How does a protein grip a surface that is partly greasy and partly charged? This site on the bromodomain of human bromodomain testis-specific protein mixes aromatic and aliphatic side chains with amides and acids. A binder must cover nonpolar surface without leaving buried polar groups short of partners.

Target sequence: RLTNQLQYLQKVVLKDLWKHSFSWPFQRPVDAVKLQLPDYYTIIKNPMDLNTIKKRLENKYYAKASECIEDFNTMFSNCYLYNKPGDDIVLMAQALEKLFMQKLSQM

Starting nanobody: EVQLLESGGGLVQPGGSLRLSCAASGFRFVFSVLSWVRQAPGKGPEWVSGINIATDDTYYARSVEGRFTISRDNSKNTLYLQMNSLRAEDTAVYYCAKERIGVGRPSSDTIDHRGQGTLVTVSS

Every structure and binding effect here is computed, and none is a laboratory measurement. Numbering runs sequentially along each chain, not by an antibody scheme. Target residues are always marked as such; all others belong to the binder, whose binding loops are CDR1, CDR2 and CDR3.

At the start, Val33, Asn52, Ala54 and Gly102 gather around target Trp24. Phe31 meets target Leu35 and Ile89, Ile101 lies against a target helix, and Lys98 forms a salt bridge with target Asp88. Each design is built from the best so far, called the reference, and compared with it.

## Design 1

Problem: Compare the p.Val30Tyr, p.Asn52Ile, p.Gly104Tyr variant with the reference: which is predicted to bind more tightly?

Solution: The reference. There, Asn52 rests against target Trp24, while Val30 and Gly104 only graze target Leu35 and Trp24, respectively. With all three loops changed, the variant cannot be placed reliably on the target, so we have no new contacts to read.

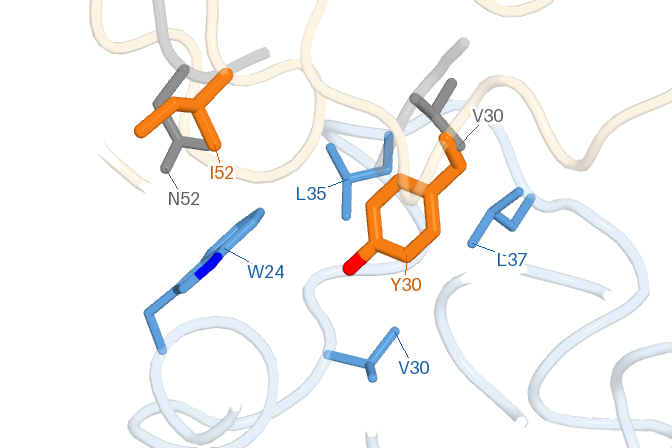
Mutations p.Val30Tyr and p.Asn52Ile, with old side chains gray, new ones orange, and target Trp24, Val30, Leu35 and Leu37 blue. Here and below, any dashes link polar atoms that lie close in one sampled model; the discussion ignores those that don't recur across predictions.

## Design 2

Problem: Would you expect p.Phe31Tyr with p.Ile101Pro to loosen the binder's hold?

Solution: Yes, the predicted hold loosens. Phe31 and Ile101 ordinarily cover nonpolar surface, including target Ile89 and Met92. Tyrosine adds a hydroxyl and proline constrains CDR3, but without a dependable model we cannot blame either.

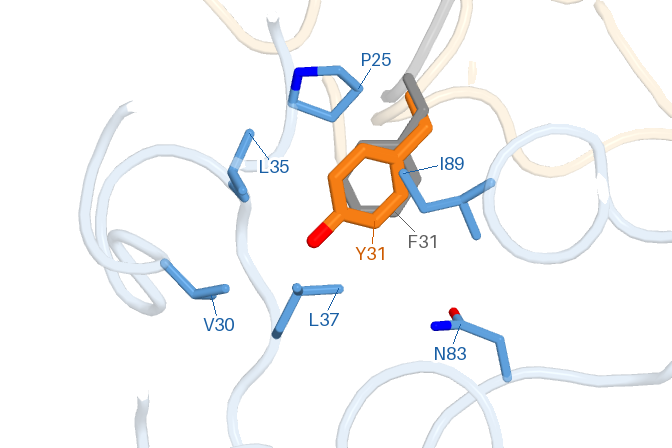
Mutation p.Phe31Tyr with target Leu35, Asn83 and Ile89.

## Design 3

Problem: Do p.Val30Ile, p.Phe31Glu and p.Asn52Trp leave binding intact?

Solution: No, they impair predicted binding, and the complex is uncertain. Glutamate brings charge where Phe31 meets target Leu35 and Ile89, and tryptophan needs much more room than Asn52 beside target Trp24. Either could be costly.

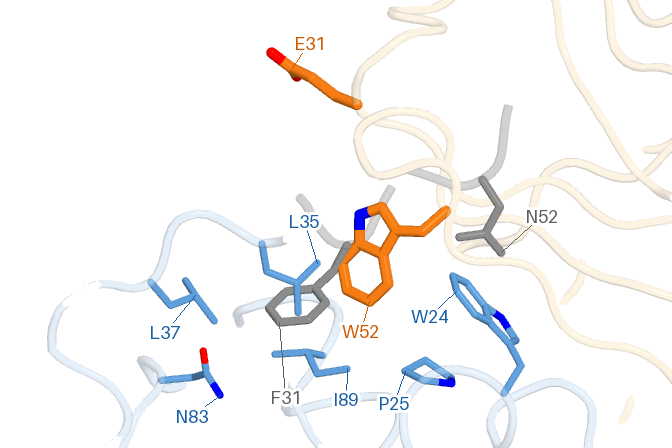
Mutations p.Asn52Trp and p.Phe31Glu with target Trp24, Leu35 and Ile89.

## Design 4

Problem: Judge the p.Ser32Asn, p.Asp56Gly, p.Arg100Pro variant: does binding drop?

Solution: Yes, computed binding drops. Of the original residues, only Asp56 has a steady partner, target Lys34. No trustworthy arrangement emerges for the variant; glycine and proline may reshape the loops, since both alter backbone freedom.

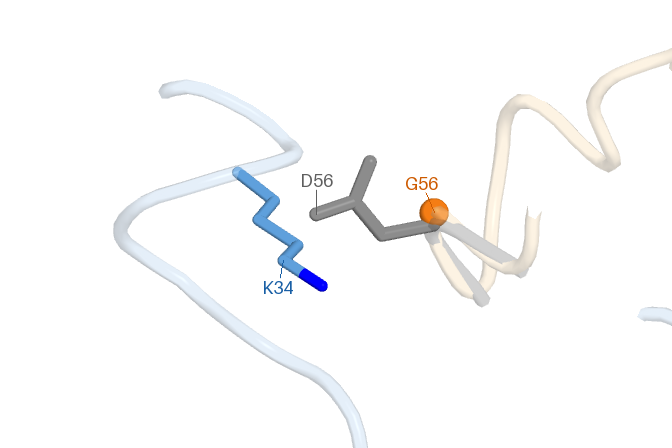
Mutation p.Asp56Gly with target Lys34, the old binder laid onto the new pose.

## Design 5

Problem: Does the p.Asp56Gly, p.Ile101Pro, p.Asp109Glu variant hold on more tightly?

Solution: Seemingly not; its predicted grip loosens. Asp109 has no lasting target contact, whereas Ile101 spans target Asp88, Leu91 and Met92. Proline is again a suspect, though it has company and the new contacts are unknown.

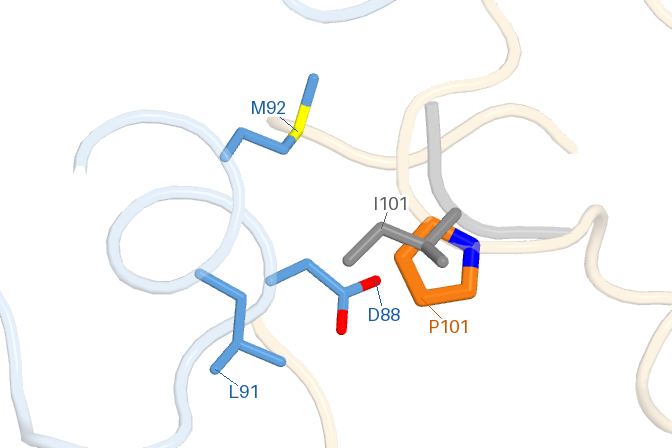
Mutation p.Ile101Pro with target Asp88, Leu91 and Met92.

## Design 6

Problem: Set p.Val103Phe beside the reference: which is modelled to bind more tightly?

Solution: The reference. Val103 in CDR3 merely brushes target Trp24, yet phenylalanine alone leaves the binder's position in doubt. Perhaps the ring crowds the loop, for a light contact need not mean spare room.

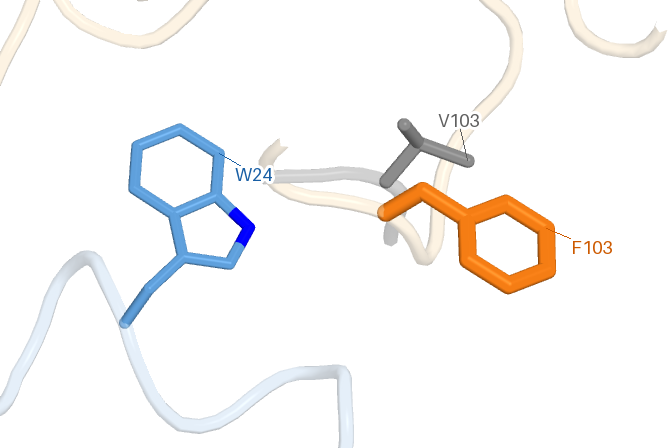
Mutation p.Val103Phe with target Trp24.

## Design 7

Problem: Would you expect p.Asn52Tyr with p.Gly102Met to weaken the hold?

Solution: Yes, the modelled hold weakens. Both original residues engage target Trp24, Gly102 through a backbone hydrogen bond. Larger side chains may disturb that fit, although the variant's structure is too uncertain to show it.

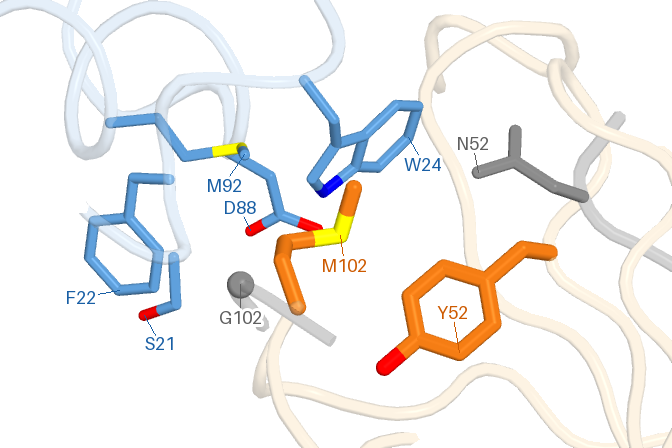
Mutations p.Gly102Met and p.Asn52Tyr with target Phe22, Trp24 and Met92.

## Design 8

Problem: Does binding come through p.Val33Lys, p.Ile101Tyr and p.Val103Tyr intact?

Solution: No, predicted binding suffers, and the starting nanobody remains the reference. Lysine puts charge where Val33 meets target Trp24, while the tyrosines enlarge CDR3. With no settled complex, charge and crowding are only possible explanations.

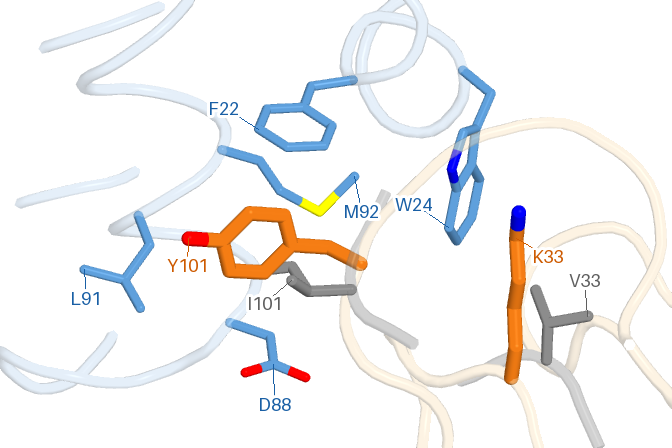
Mutations p.Ile101Tyr and p.Val33Lys with target Trp24, Asp88, Leu91 and Met92.

## Design 9

Problem: Judge p.Arg28Thr, p.Ala54Leu and p.Gly104Lys together: does binding drop?

Solution: No, predicted binding climbs sharply, and this becomes the reference. Thr28 hydrogen-bonds to target Asn83 and Asp87, which Arg28 only skims. Leu54 keeps alanine's contact with target Trp24 and also reaches target Pro25 and Leu35. Lys104 lies against target Trp24, which glycine hardly reaches.

Phe31 loses target Leu35, and the backbone hydrogen bonds from Thr55 and Ser75 to target Lys34 and Gln36 disappear. Fuller nonpolar coverage plausibly outweighs these losses, but no single mutation can take the credit.

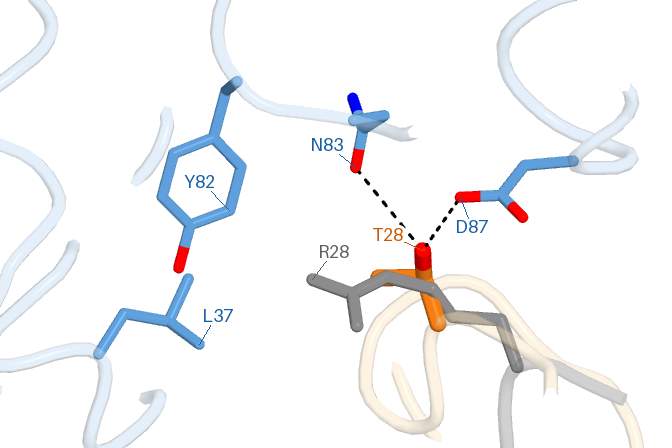
Mutation p.Arg28Thr with target Leu37, Tyr82, Asn83 and Asp87.

## Design 10

Problem: Does the p.Thr28Arg, p.Phe31Tyr variant hold on more tightly?

Solution: Seemingly yes; predicted binding improves, and both CDR1 mutations carry forward. Arg28 keeps the hydrogen bond to target Asn83, gives up the one to target Asp87, and leans on target Tyr82. Tyr31 retains target Ile89 but not target Asn83. This comparison cannot separate their effects.

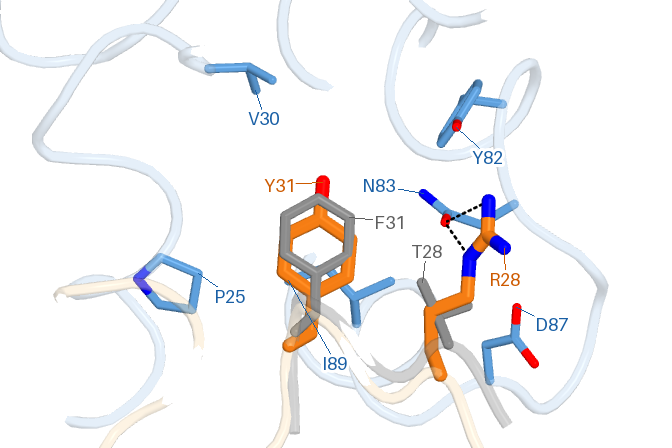
Mutations p.Thr28Arg and p.Phe31Tyr with target Tyr82, Asn83, Asp87 and Ile89.

## Design 11

Problem: Compare the p.Arg28Leu, p.Gly102Thr variant with the reference: which is predicted to bind more tightly?

Solution: The reference, by far. Leucine's side chain cannot replace arginine's hydrogen bond to target Asn83, and threonine may distort the backbone through which Gly102 bonds to target Trp24. Both costs are inferred, since the variant docks unconvincingly.

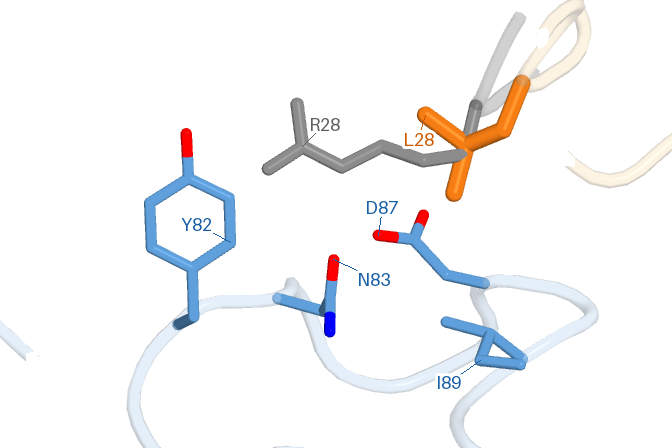
Mutation p.Arg28Leu with target Tyr82, Asn83 and Asp87.

## Design 12

Problem: Would you expect p.Asp56Gly, p.Ile101Pro and p.Lys104Thr to loosen the hold?

Solution: Yes, the computed hold loosens greatly. Gly56 lets go of target Lys34, Pro101 keeps target Asp88 but loses target Leu91 and Met92, and Thr104 only grazes target Ser21 and Trp24. Tyr31 gains target Pro25, but Val30, Thr55 and Asn74 all shed contacts. The shorter side chains probably cover too little surface.

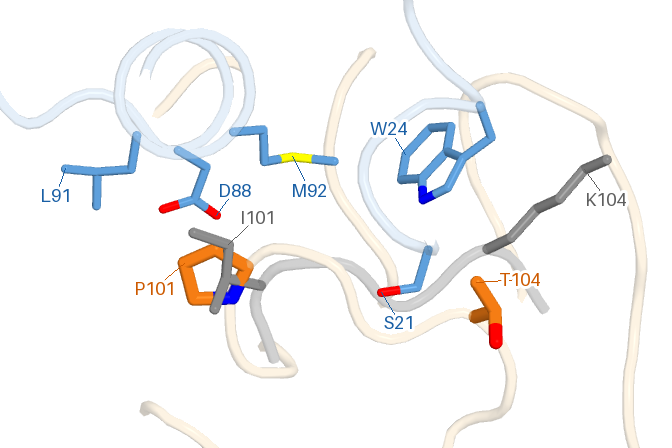
Mutations p.Ile101Pro and p.Lys104Thr with target Trp24, Asp88, Leu91 and Met92.

## Design 13

Problem: Do p.Val30Leu, p.Tyr31Met and p.Lys104Leu leave binding intact?

Solution: No, predicted binding is severely impaired. In the reference, Val30 meets target Leu35 and Leu37, Tyr31 meets target Ile89, and Lys104 meets target Trp24. The replacements are all hydrophobic yet give no reliable complex, suggesting that greasiness cannot substitute for shape.

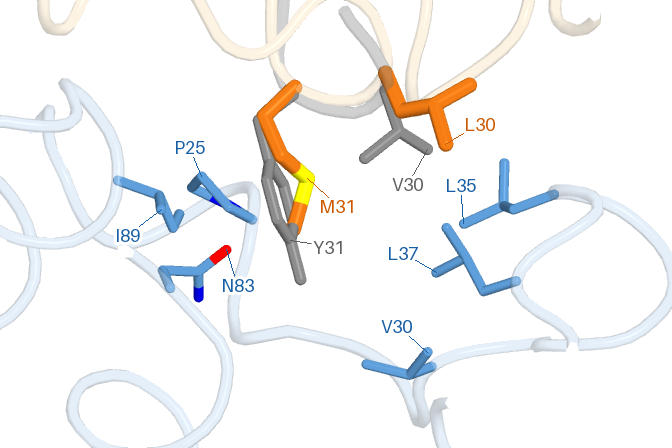
Mutations p.Tyr31Met and p.Val30Leu with target Leu35, Leu37 and Ile89.

## Design 14

Problem: Judge p.Val103Ala with p.Lys104Thr: does binding drop?

Solution: Yes, modelled binding drops steeply. Ala103 gains a backbone hydrogen bond to target Trp24, Ser75 another to target Gln36, and Arg28 a salt bridge to target Asp87. However, Thr104 scarcely reaches target Trp24, and Arg28, Val30 and Thr55 lose their packing against target Tyr82, Leu37 and Trp24, respectively. The new polar bonds apparently cannot repay the lost packing.

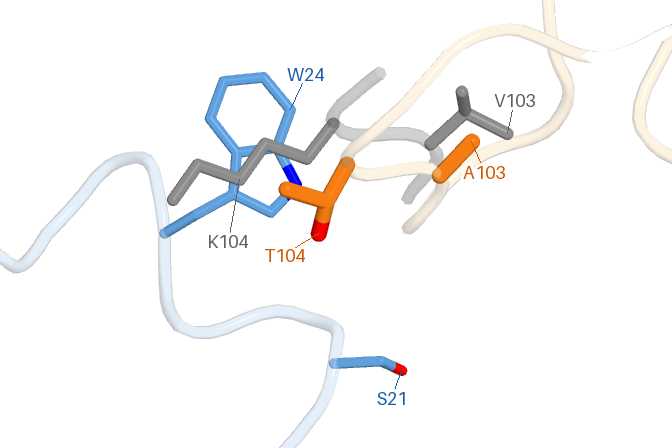
Mutations p.Lys104Thr and p.Val103Ala with target Ser21 and Trp24.

## Design 15

Problem: Does the p.Tyr31Phe, p.Leu54Phe, p.Ile101Val variant grip more tightly?

Solution: Seemingly not; its predicted grip stays similar, and the reference stands. Phe31 and Val101 keep their predecessors' partners, as does Phe54, which adds target Arg28. Framework Asn74 loses its hydrogen bond to the backbone of target Leu35. The largely preserved nonpolar coverage may explain the tie.

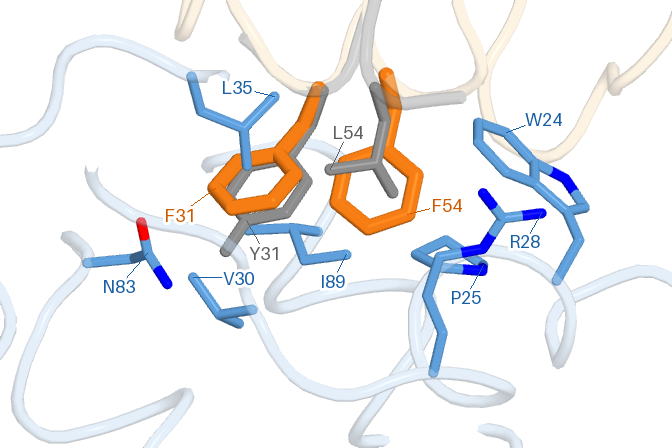
Mutations p.Leu54Phe and p.Tyr31Phe with target Trp24, Pro25, Arg28, Leu35 and Ile89.

## Design 16

Problem: Which is predicted to bind more tightly, the reference or the p.Asn52Val, p.Ile101His, p.Val103Lys variant?

Solution: The reference, by a wide margin. Histidine brings polarity where Ile101 meets target Leu91 and Met92, while the other mutations change the neighbours of target Trp24. The variant has no credible placement, so the cause remains open.

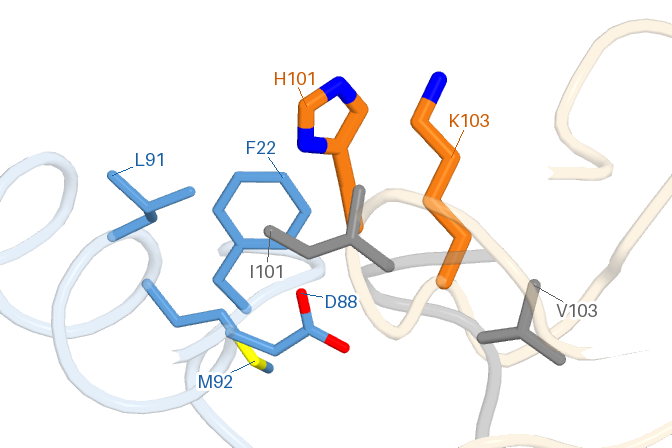
Mutations p.Ile101His and p.Val103Lys with target Phe22, Asp88, Leu91 and Met92.

## Design 17

Problem: Would you expect p.Tyr31Phe alone to loosen the hold?

Solution: No, it slightly tightens the predicted hold, and this becomes the reference. Either ring rests against target Ile89, so that contact does not explain the gain. Removing the hydroxyl may suit the mostly nonpolar surroundings.

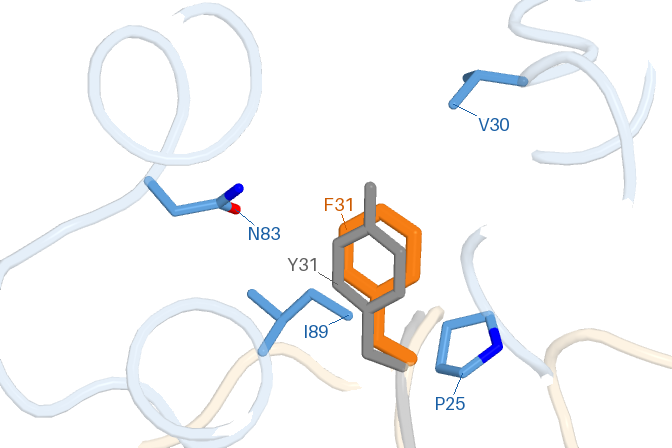
Mutation p.Tyr31Phe with target Pro25, Val30, Asn83 and Ile89.

## Design 18

Problem: Does p.Arg28Ser leave binding intact?

Solution: Yes, predicted binding is essentially untouched, and the reference stays. Serine gives up arginine's contacts with target Tyr82 and its salt bridge to target Asp87, but still touches that aspartate and hydrogen-bonds to target Asn83. Val30 and Asn74 gain packing against target Leu35, and Phe31 against target Asn83, which may compensate.

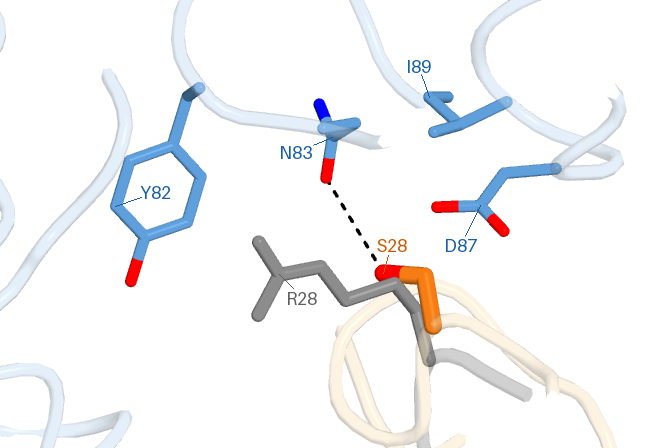
Mutation p.Arg28Ser with target Tyr82, Asn83 and Asp87.

## Design 19

Problem: Judge p.Ile53Gly, p.Leu54Val and p.Ile101Val together: does binding drop?

Solution: No, computed binding holds steady, and the reference is kept. Gly53 just brushes target Leu35, which Val54 no longer reaches, and Val101 loses target Met92. Among other shifts, Val33 leaves target Trp24 while Phe31 gains target Leu37 and Tyr82. The gains and losses appear to balance.

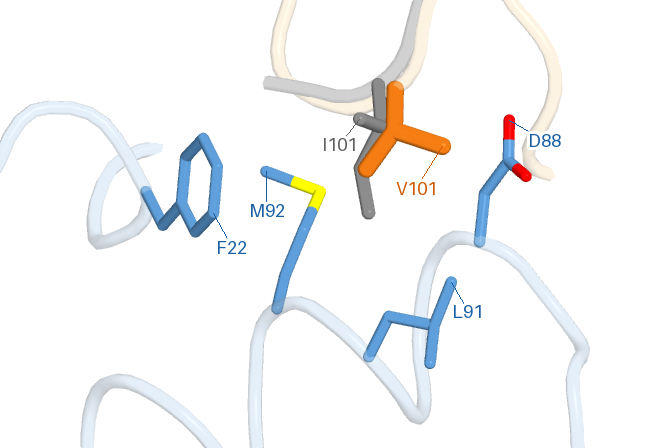
Mutation p.Ile101Val with target Phe22, Asp88, Leu91 and Met92.

## What this target wants

The best overall is design 17: EVQLLESGGGLVQPGGSLRLSCAASGFRFVFSVLSWVRQAPGKGPEWVSGINILTDDTYYARSVEGRFTISRDNSKNTLYLQMNSLRAEDTAVYYCAKERIGVKRPSSDTIDHRGQGTLVTVSS

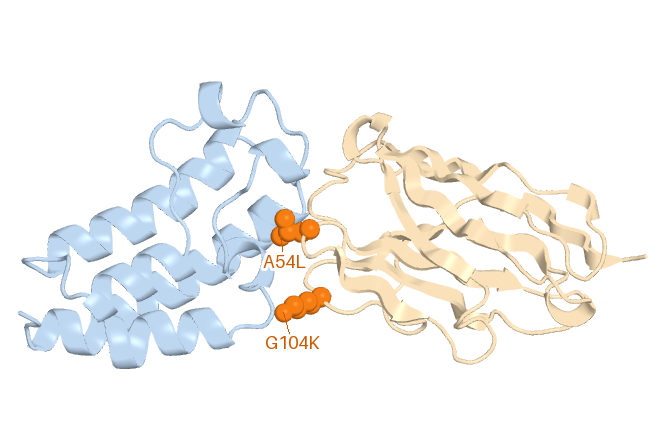
The whole final complex, with the target pale blue, the binder pale orange, and the side chains from p.Ala54Leu and p.Gly104Lys as orange spheres.

This design has a confidently modelled interface and is predicted to bind far better than the start. Because positions 28 and 31 return to their original residues, the gain belongs to p.Ala54Leu and p.Gly104Lys, though no design isolates either.

The predictions favor surrounding target Trp24, here with Val33, Asn52, Leu54, the Gly102 backbone and the long side chain of Lys104. Position 54 suits a hydrophobic residue larger than alanine: leucine, with phenylalanine and valine tolerated in the combinations tried. Along the target helix, they favor phenylalanine at 31 against target Ile89, and isoleucine or valine at 101 against target Leu91.

At the polar edge, they favor a residue at 28 that can hydrogen-bond to target Asn83, with serine about matching arginine. Val30 covers target Leu37, Asn74 bonds to the backbone of target Leu35, and Lys98 pairs with target Asp88, although Asn74 and Lys98 are never varied.

The predictions disfavor phenylalanine at 103. They also disfavor designs that replace Asn52 or Gly102, enlarge Val30, shorten Lys104, add charge at 31 or 33, or put proline or a polar ring at 101. Those warnings come from combined mutations, so each is less certain on its own.